# Tuning a helical minibinder against a DUF4878 protein

The surface covered by this binder was built from helices rich in methionine, tyrosine and branched hydrophobic residues, together with nearby strands leading to the target's C-terminus. It belonged to a DUF4878 domain-containing protein from Moraxellaceae.

Target sequence: MKLAIYLAACGLIVACSSNDTTPSSKPSTVYEQYNDKIIQGISYEEEKSYFTDAKQAEIEQKIPQYMQQMKKNREQVIQMYQSISQSVARCKKIRLLEERIDGNTAYLSYEQTDICNPGSSHLQKQSVVMHNEQGWKIHQVEIAL

Starting minibinder, 63 residues: MKKLSDKEIRELAKQLIDIIKNENKGSMSKEELKDKYLMLPFFFPDDRAQSIAKEVVKEVLEQ

Modelled complex:
């Protein structure tokens, strides 16, 4: 197993094991797993499974608008969306600062560092809101400067 | 603080453009890169932020 490589935030080879009977993971564990999967490349269906229903709907609402604006079909828009998400995730290193769970809502704060362009590290923090919808799901990600 | 100033939104858009450019250098046509830049406002939360991101993209594409 090449775990040391996986901790460097420079590409991660994910073991193929999926043990579906795990206990509820902490919100931060789920969010960090999502970021690792985005870095590696993830199907759109698997990515959506990390999101609340509301966040899935928000993304789906924008797709037809961008199909029209860019003269692309649905698959092309989704591919470009995921390509940008992957590029961004590969260039950011995140470190958990705070995790507060209040019932079915969790509030996470991460420090983020731009590892691709260190001379312009104006983005300092991510604020993440997660909801428990049969497991912790990503509801909102905001970057604070 | 969740409310970013116009200047902060501009800096965020520029940072994202640089990331897209650097992550895809040498492997992507100018047209594909342009398409990714044009999609960038998708990632901004409201009309004001999207409008500012569009301005930054337009400036980059007009160079």
């Amino acid at each position: 197993m090449k775990l040391a490589i996986y901790l460097a935030a420079c590409g991660l080879i994910v073991a193929c094991s999926s043990n579906d009977t795990t206990p509820s993971s902490k919100p931060s564990t789920v969010y960090e797993q999502y970021n690792d999967k985005i870095i590696q490349g993830i199907s759109y269906e698997e990515e959506k499974s990390y999101f609340t229903d509301a966040k899935q709907a928000e993304i789906e609402q924008k797709i037809p608008q961008y199909m029209q604006q860019m003269k692309k079909n649905r698959e092309q828009v989704i591919q470009m969306y995921q390509s940008i998400s992957q590029s961004v995730a590969r260039c950011k290193k995140i470190r958990l600062l705070e995790e507060r769970i209040d019932g079915n809502t969790a509030y996470l704060s991460y420090e983020q560092t731009d590892i691709c362009n260190p001379g312009s590290s104006h983005l300092q923090k991510q604020s993440v809101v997660m909801h428990n919808e049969q497991g912790w799901k990503i509801h909102q990600v905001e970057i604070a400067l | 603080m969740k409310k970013l100033s116009d200047k902060e939104i501009r800096e965020l858009a520029k940072q994202l453009i640089d990331i897209i450019k650097n992550e895809n250098k040498g492997s992507m046509s100018k047209e594909e890169l342009k398409d990714k830049y044009l999609m960038l406002p998708f990632f901004f939360p409201d009309d004001r932020a999207q409008s500012i991101a569009k301005e930054v993209v337009k400036e980059v594409l007009e160079q």

All structures and binding effects described here were computed rather than measured. In each trial, a script made substitutions in the best design so far, called the parent. Substituted positions always belong to the binder.

## Trial 1: F43→P

F43, in the binder's second helix, rested against target Y81 and I84. Proline was predicted to impair binding severely, and the variant had no reliable bound pose. Proline removes both the aromatic ring and a backbone hydrogen-bond donor, so packing and helix geometry may both have suffered.

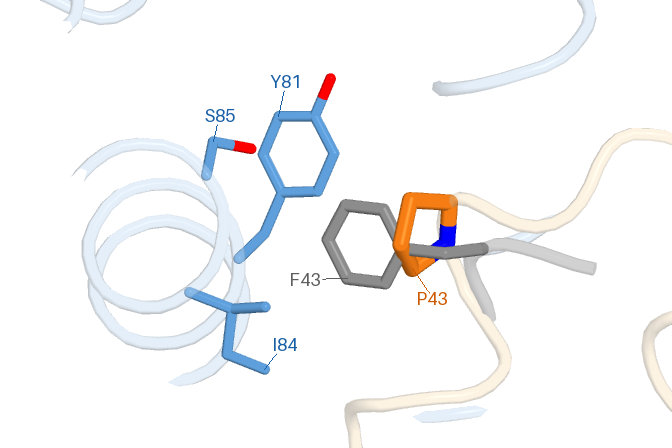
F43→P beside target Y81, I84 and S85, with the old side chain gray, the new one orange and target residues blue. Each close-up shows one of several predicted models, with close polar atoms joined by dashes; only those that persist from model to model count as bonds in the text.

## Trial 2: L16→Q, E23→F, L38→E and M39→L

In the first helix, L16 touched target V88, and E23 met target S87, R90 and C91. In the second, L38 grazed target Y66 and M70, while M39 nestled among target Y66, M70, V77, M80, Y81 and I84.

The calculation disfavored the combination. Most contacts persisted, but L39 did not reach target V77. Leucine's shorter reach or a polar glutamine against target V88 could have been responsible, though neither was tested alone.

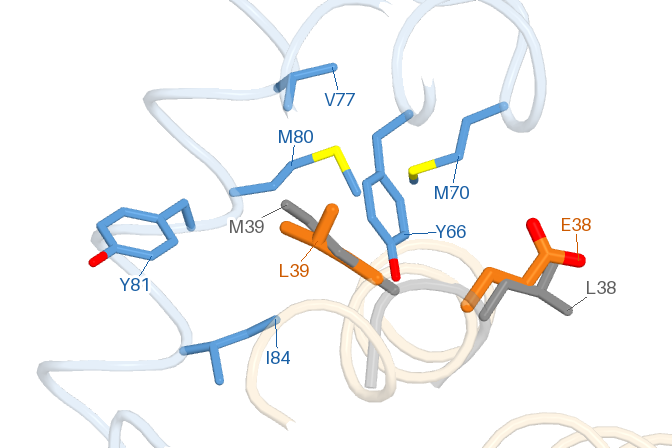
M39→L and L38→E with target Y66, M70, V77, M80, Y81 and I84.

## Trial 3: M39→W

Here M39 alone was replaced within its hydrophobic pocket. Tryptophan was expected to reduce affinity, and the binder could not be placed with confidence. The pocket probably suited a slender, flexible chain better than a broad, rigid ring.

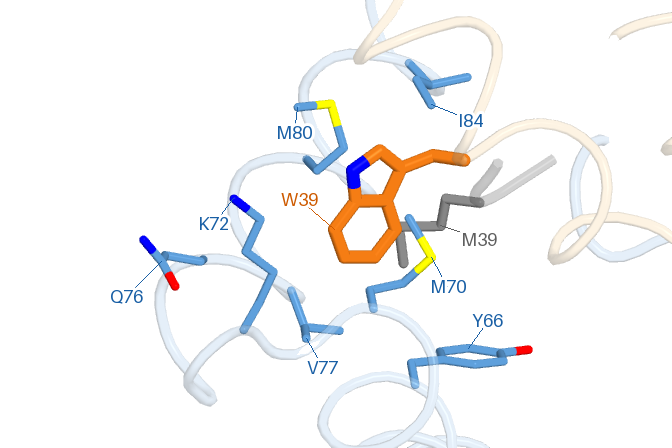
M39→W among target Y66, M70, V77, M80 and I84.

## Trial 4: L4→F

L4, in the binder's N-terminal loop, brushed target I143 and L145. With phenylalanine, the modelled interface deteriorated. The ring did pack against target E142, I143 and A144, so the contacts left the decline unexplained.

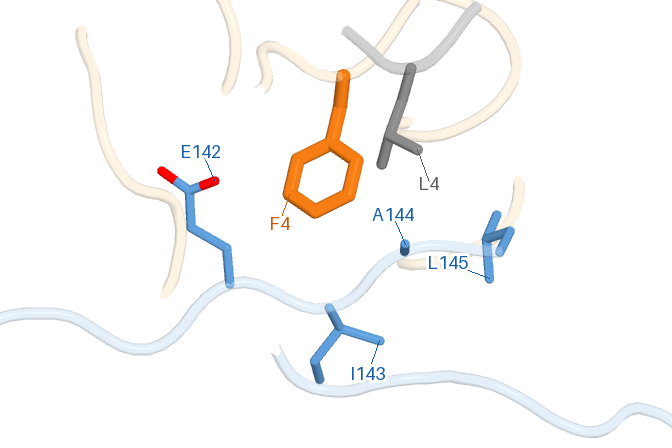
L4→F beside target E142, I143, A144 and L145.

## Trial 5: L38→I

L38 lay at the rim of the interface, just reaching target Y66 and M70. Isoleucine left predicted binding about the same, and the parent was kept. It made the same faint contacts, suggesting that branching mattered little here.

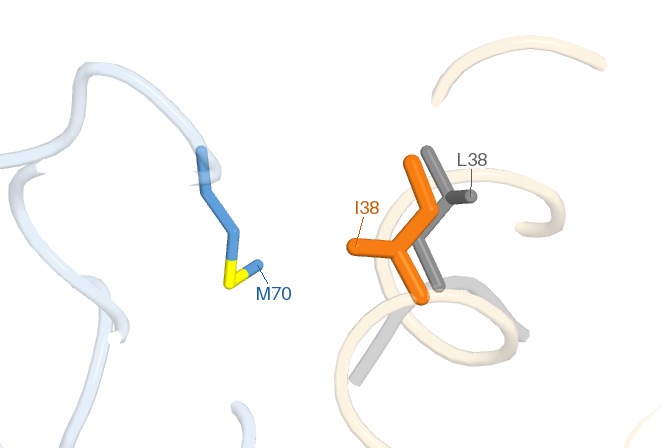
L38→I near target M70.

## Trial 6: N24→L, K36→I, M39→A and F43→P

N24, in the first helix, skimmed target S87. K36, in the second, hydrogen-bonded to target S83 and leaned on I84, a target residue also covered by M39 and F43.

This set was strongly disfavored by the calculation, and no dependable pose emerged. F43→P had been damaging alone, and alanine probably left the M39 pocket largely empty. The effects of the other two substitutions could not be separated.

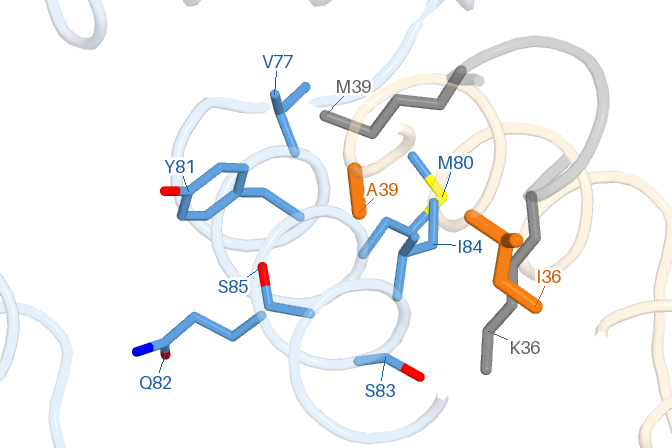
M39→A and K36→I, overlaid on the parent's pose, with target V77, M80, Y81, S83 and I84.

## Trial 7: L12→Y

L12, in the first helix, packed against target I143. Tyrosine was predicted to improve binding greatly, and this variant became the parent.

Y12 kept the I143 contact, reached target Q124 and formed a hydrogen bond with target K92. Tyrosine likely suited this partly polar patch of the strands because it offered a ring for packing and a hydroxyl for hydrogen bonding.

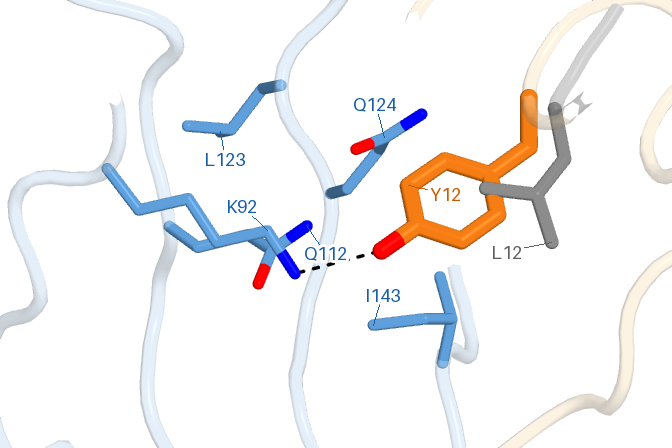
L12→Y with target K92, Q112, L123, Q124 and I143.

## Trial 8: D18→N

D18, also in the first helix, made only glancing contact with target N117. Expected affinity was essentially unchanged by asparagine, so the parent stayed. N18 was just as peripheral, suggesting that the negative charge had contributed little.

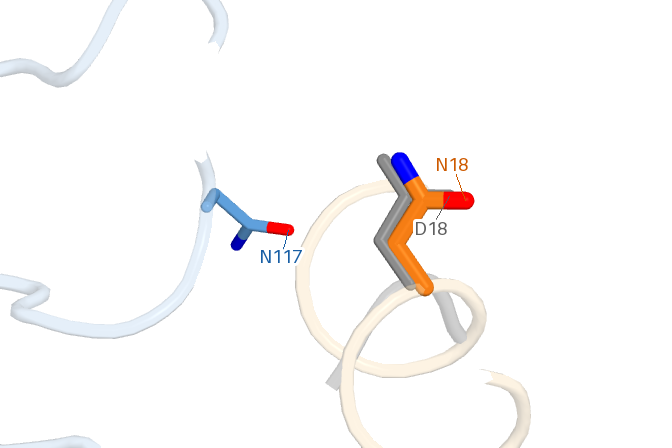
D18→N near target N117.

## Trial 9: Q15→S, D35→I, L38→K and F43→P

Q15, in the first helix, hydrogen-bonded to target D114 and Q124. In the second, D35 touched target M70 and formed a salt bridge with target K72, L38 grazed target Y66, and F43 lay against target Y81, I84 and S85.

The modelled interface deteriorated sharply, leaving no trustworthy pose. Proline at 43 might have been enough to explain this, although serine's short reach and the loss of aspartate's charge could have added to the cost.

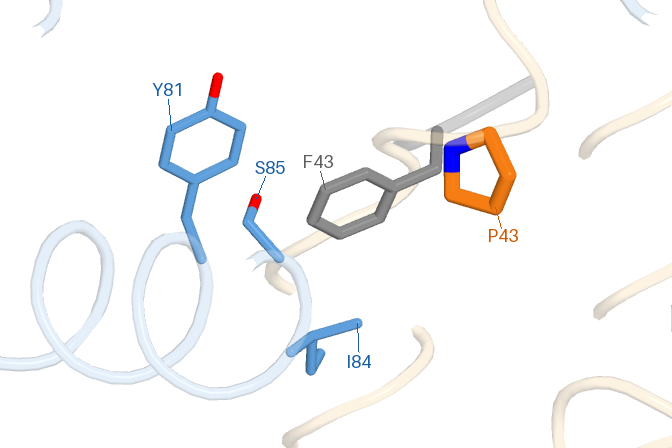
F43→P, overlaid on the parent's pose, with target Y81, I84 and S85.

## Trial 10: L4→F

In the parent carrying Y12, L4 sat against target I143, A144 and L145. Phenylalanine was again predicted to impair binding. F4 kept the first two contacts but lost L145, while binder F43 lost target S85. Both tests suggested that this loop accommodated leucine better than a bulkier ring.

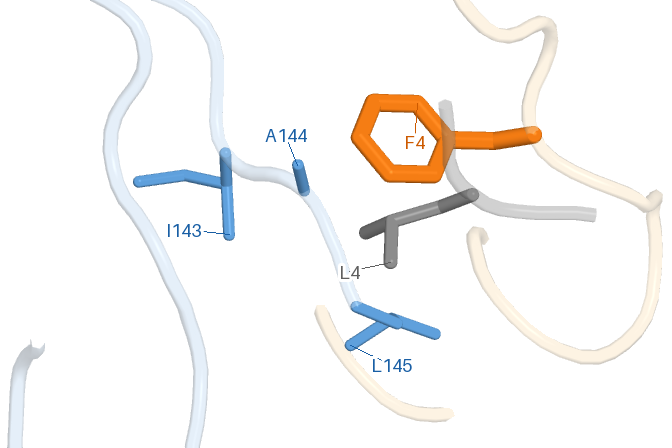
L4→F with target I143, A144 and L145.

## Trial 11: D18→N, N24→L, K36→A and A53→V

D18 and N24 lightly touched target N117 and S87, respectively. K36 hydrogen-bonded to target S83 and packed against target I84, while A53, in the third helix, had no consistent target contact.

The calculation favored this set, and all four substitutions passed into the new parent. L24 settled against target S83 and S87, and A36 kept the I84 contact without the hydrogen bond. N18 remained marginal, and V53 still had no regular partner on the target. Elsewhere, binder M1 gained target S109, binder M28 gained target M80, and binder D46 came near the similarly charged target E142.

Added packing may have outweighed the lost hydrogen bond. No single substitution could take the credit, however, and only D18→N had been tested alone.

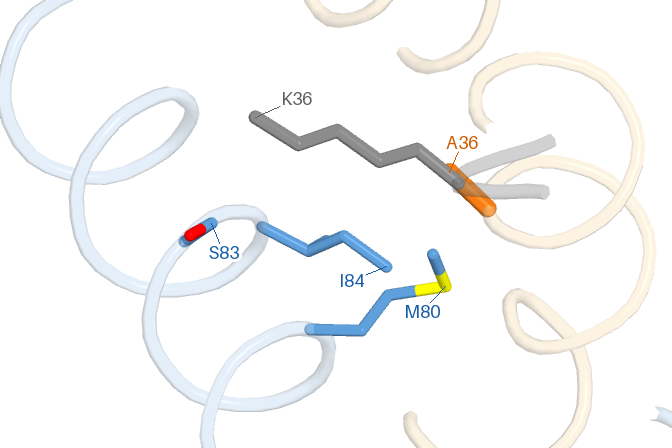
K36→A beside target M80, S83 and I84.

## Trial 12: Q15→R

Q15 hydrogen-bonded to target D114 and Q124 and also packed against the aspartate. With arginine, predicted binding held roughly steady, and the parent was retained. R15 only skimmed target D114, N117 and Q124, forming no salt bridge, and binder P45 lost target E142. The glutamine's hydrogen bonds were apparently dispensable.

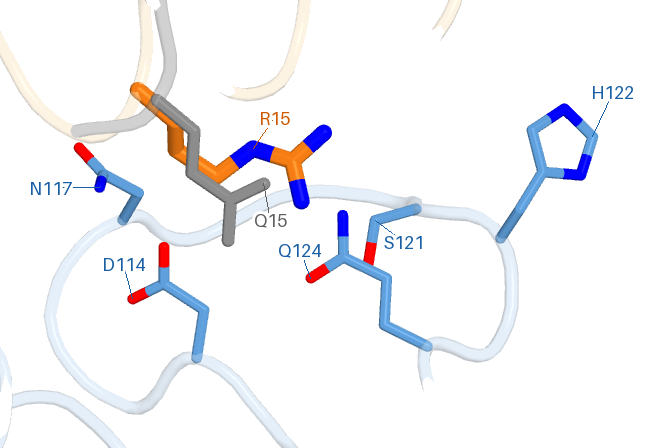
Q15→R with target D114, N117, S121, H122 and Q124.

## Trial 13: P45→Y

P45, in the loop after the second helix, rested on target E142. Tyrosine was neither favored nor disfavored by the calculation and was not carried forward. Y45 packed against target E58 instead, and binder D46 no longer sat close to target E142. These changes may have roughly balanced the lost proline contact.

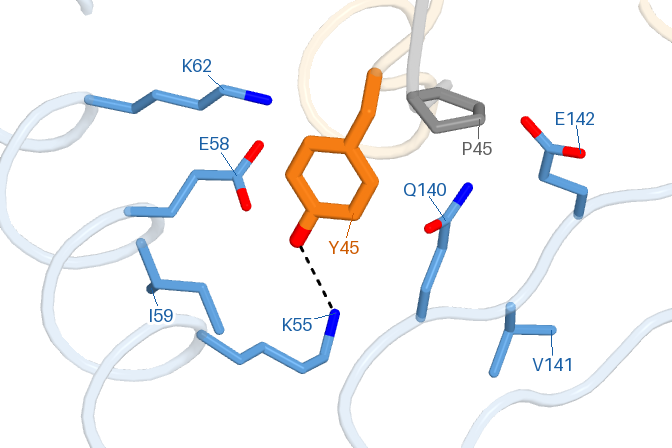
P45→Y amid target K55, E58, I59, K62, Q140, V141 and E142.

## Trial 14: E8→N, Y12→E, L24→I and Q50→H

Along the first helix, E8 touched target L145, Y12 engaged target K92, Q124 and I143, and L24 covered target S83 and S87. Q50, in the third helix, just reached target K62.

Together the substitutions were expected to reduce affinity substantially. E12 formed a salt bridge with target K92 and kept I143, but lost the ring's packing against K92 and Q124. N8, I24 and H50 made only faint contacts, and binder M1 lost target S109, K125 and A144. The new charge pair probably could not offset such widespread loss of packing.

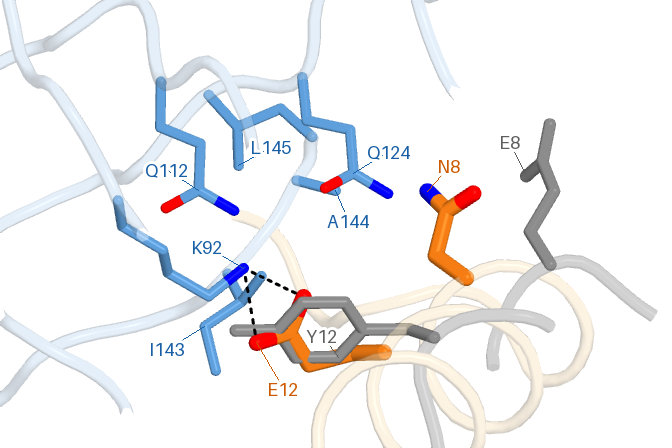
Y12→E and E8→N with target K92, Q112, Q124, I143, A144 and L145.

## Trial 15: K2→L, E11→F, M39→S and F43→W

K2 shared a backbone hydrogen bond with target L145, while E11, in the first helix, had no lasting target contact. M39 filled its pocket, and F43 covered target Y81, I84 and S85.

The combination was predicted to impair binding severely, and the binder's placement became uncertain. A small polar serine in the hydrophobic pocket and a larger ring beside it were plausible causes, though neither was isolated.

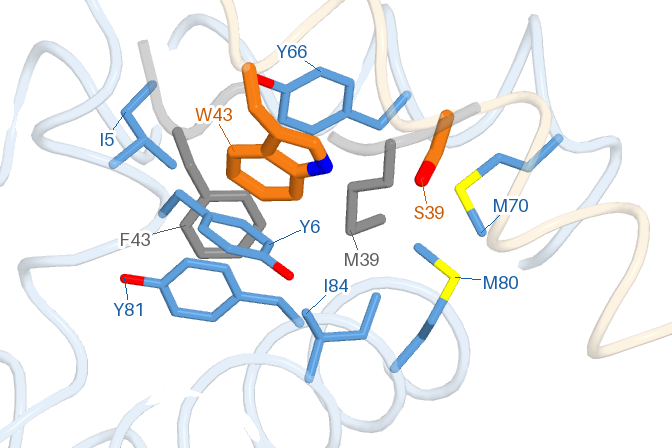
F43→W and M39→S with target residues including Y66, M70, M80, Y81 and I84.

## Trial 16: F44→M

F44, just past the second helix, brushed target K62. The modelled interface fared about equally with methionine, and the parent stayed. M44 made the same light contact, although binder Y12 lost its packing against target Q124. An aromatic ring seemed unnecessary at 44.

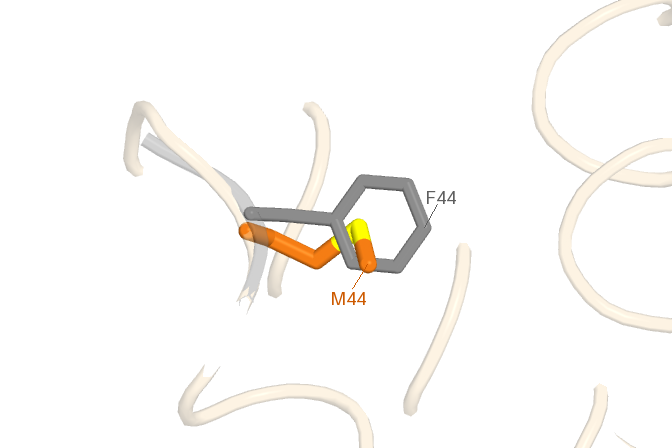
F44→M, with no target residue close enough to be drawn.

## Trial 17: F43→Y

F43 packed against target Y81, I84 and S85. Adding a hydroxyl was expected to reduce affinity. Y43 still packed against Y81 and I84, and it hydrogen-bonded to S85 and the Y81 backbone, but binder D35 lost its salt bridge with target K72. Accommodating the hydroxyl may have shifted the helix, or stripping water from it may have cost more than the new bonds returned.

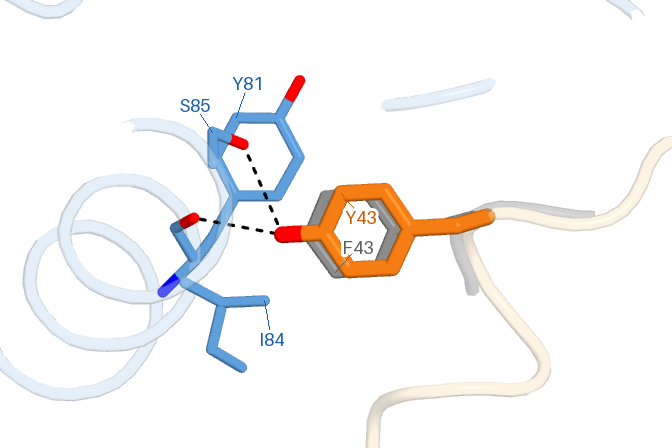
F43→Y beside target Y81, I84 and S85.

## The final design and what the target wants

The best design came from trial 11 and carried L12→Y, D18→N, N24→L, K36→A and A53→V. It was predicted to bind far better than the starting design, with a confidently modelled interface.

Final sequence: MKKLSDKEIREYAKQLINIIKNELKGSMSKEELKDAYLMLPFFFPDDRAQSIVKEVVKEVLEQ

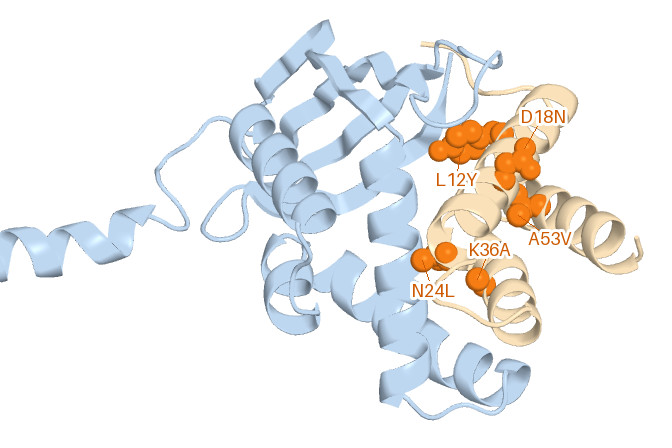
The final complex, with the target pale blue, the binder pale orange and side chains that differ from the start as orange spheres.

On the target's helices, the predictions favor flexible methionine at binder position 39 and phenylalanine at 43. Around them, the final model placed binder L16, I19, I20 and F42 in further packing contacts and paired D35 with target K72, though none of these was varied alone. Leucine at 24 and alanine at 36 are supported only as part of a combination.

On the strands and C-terminus, the predictions favor tyrosine at binder position 12, combining packing with a hydrogen bond to target K92, and leucine over phenylalanine at 4. Binder positions 15, 18, 38, 44 and 45 each tolerated the single substitution tried.

The calculations argue against proline or tyrosine at 43 and tryptophan at 39, and less directly against shortening 39 or trading the ring at 12 for a charge. They appear to reward side chains that fit their patch, since an extra hydrogen bond or salt bridge did not guarantee better predicted binding.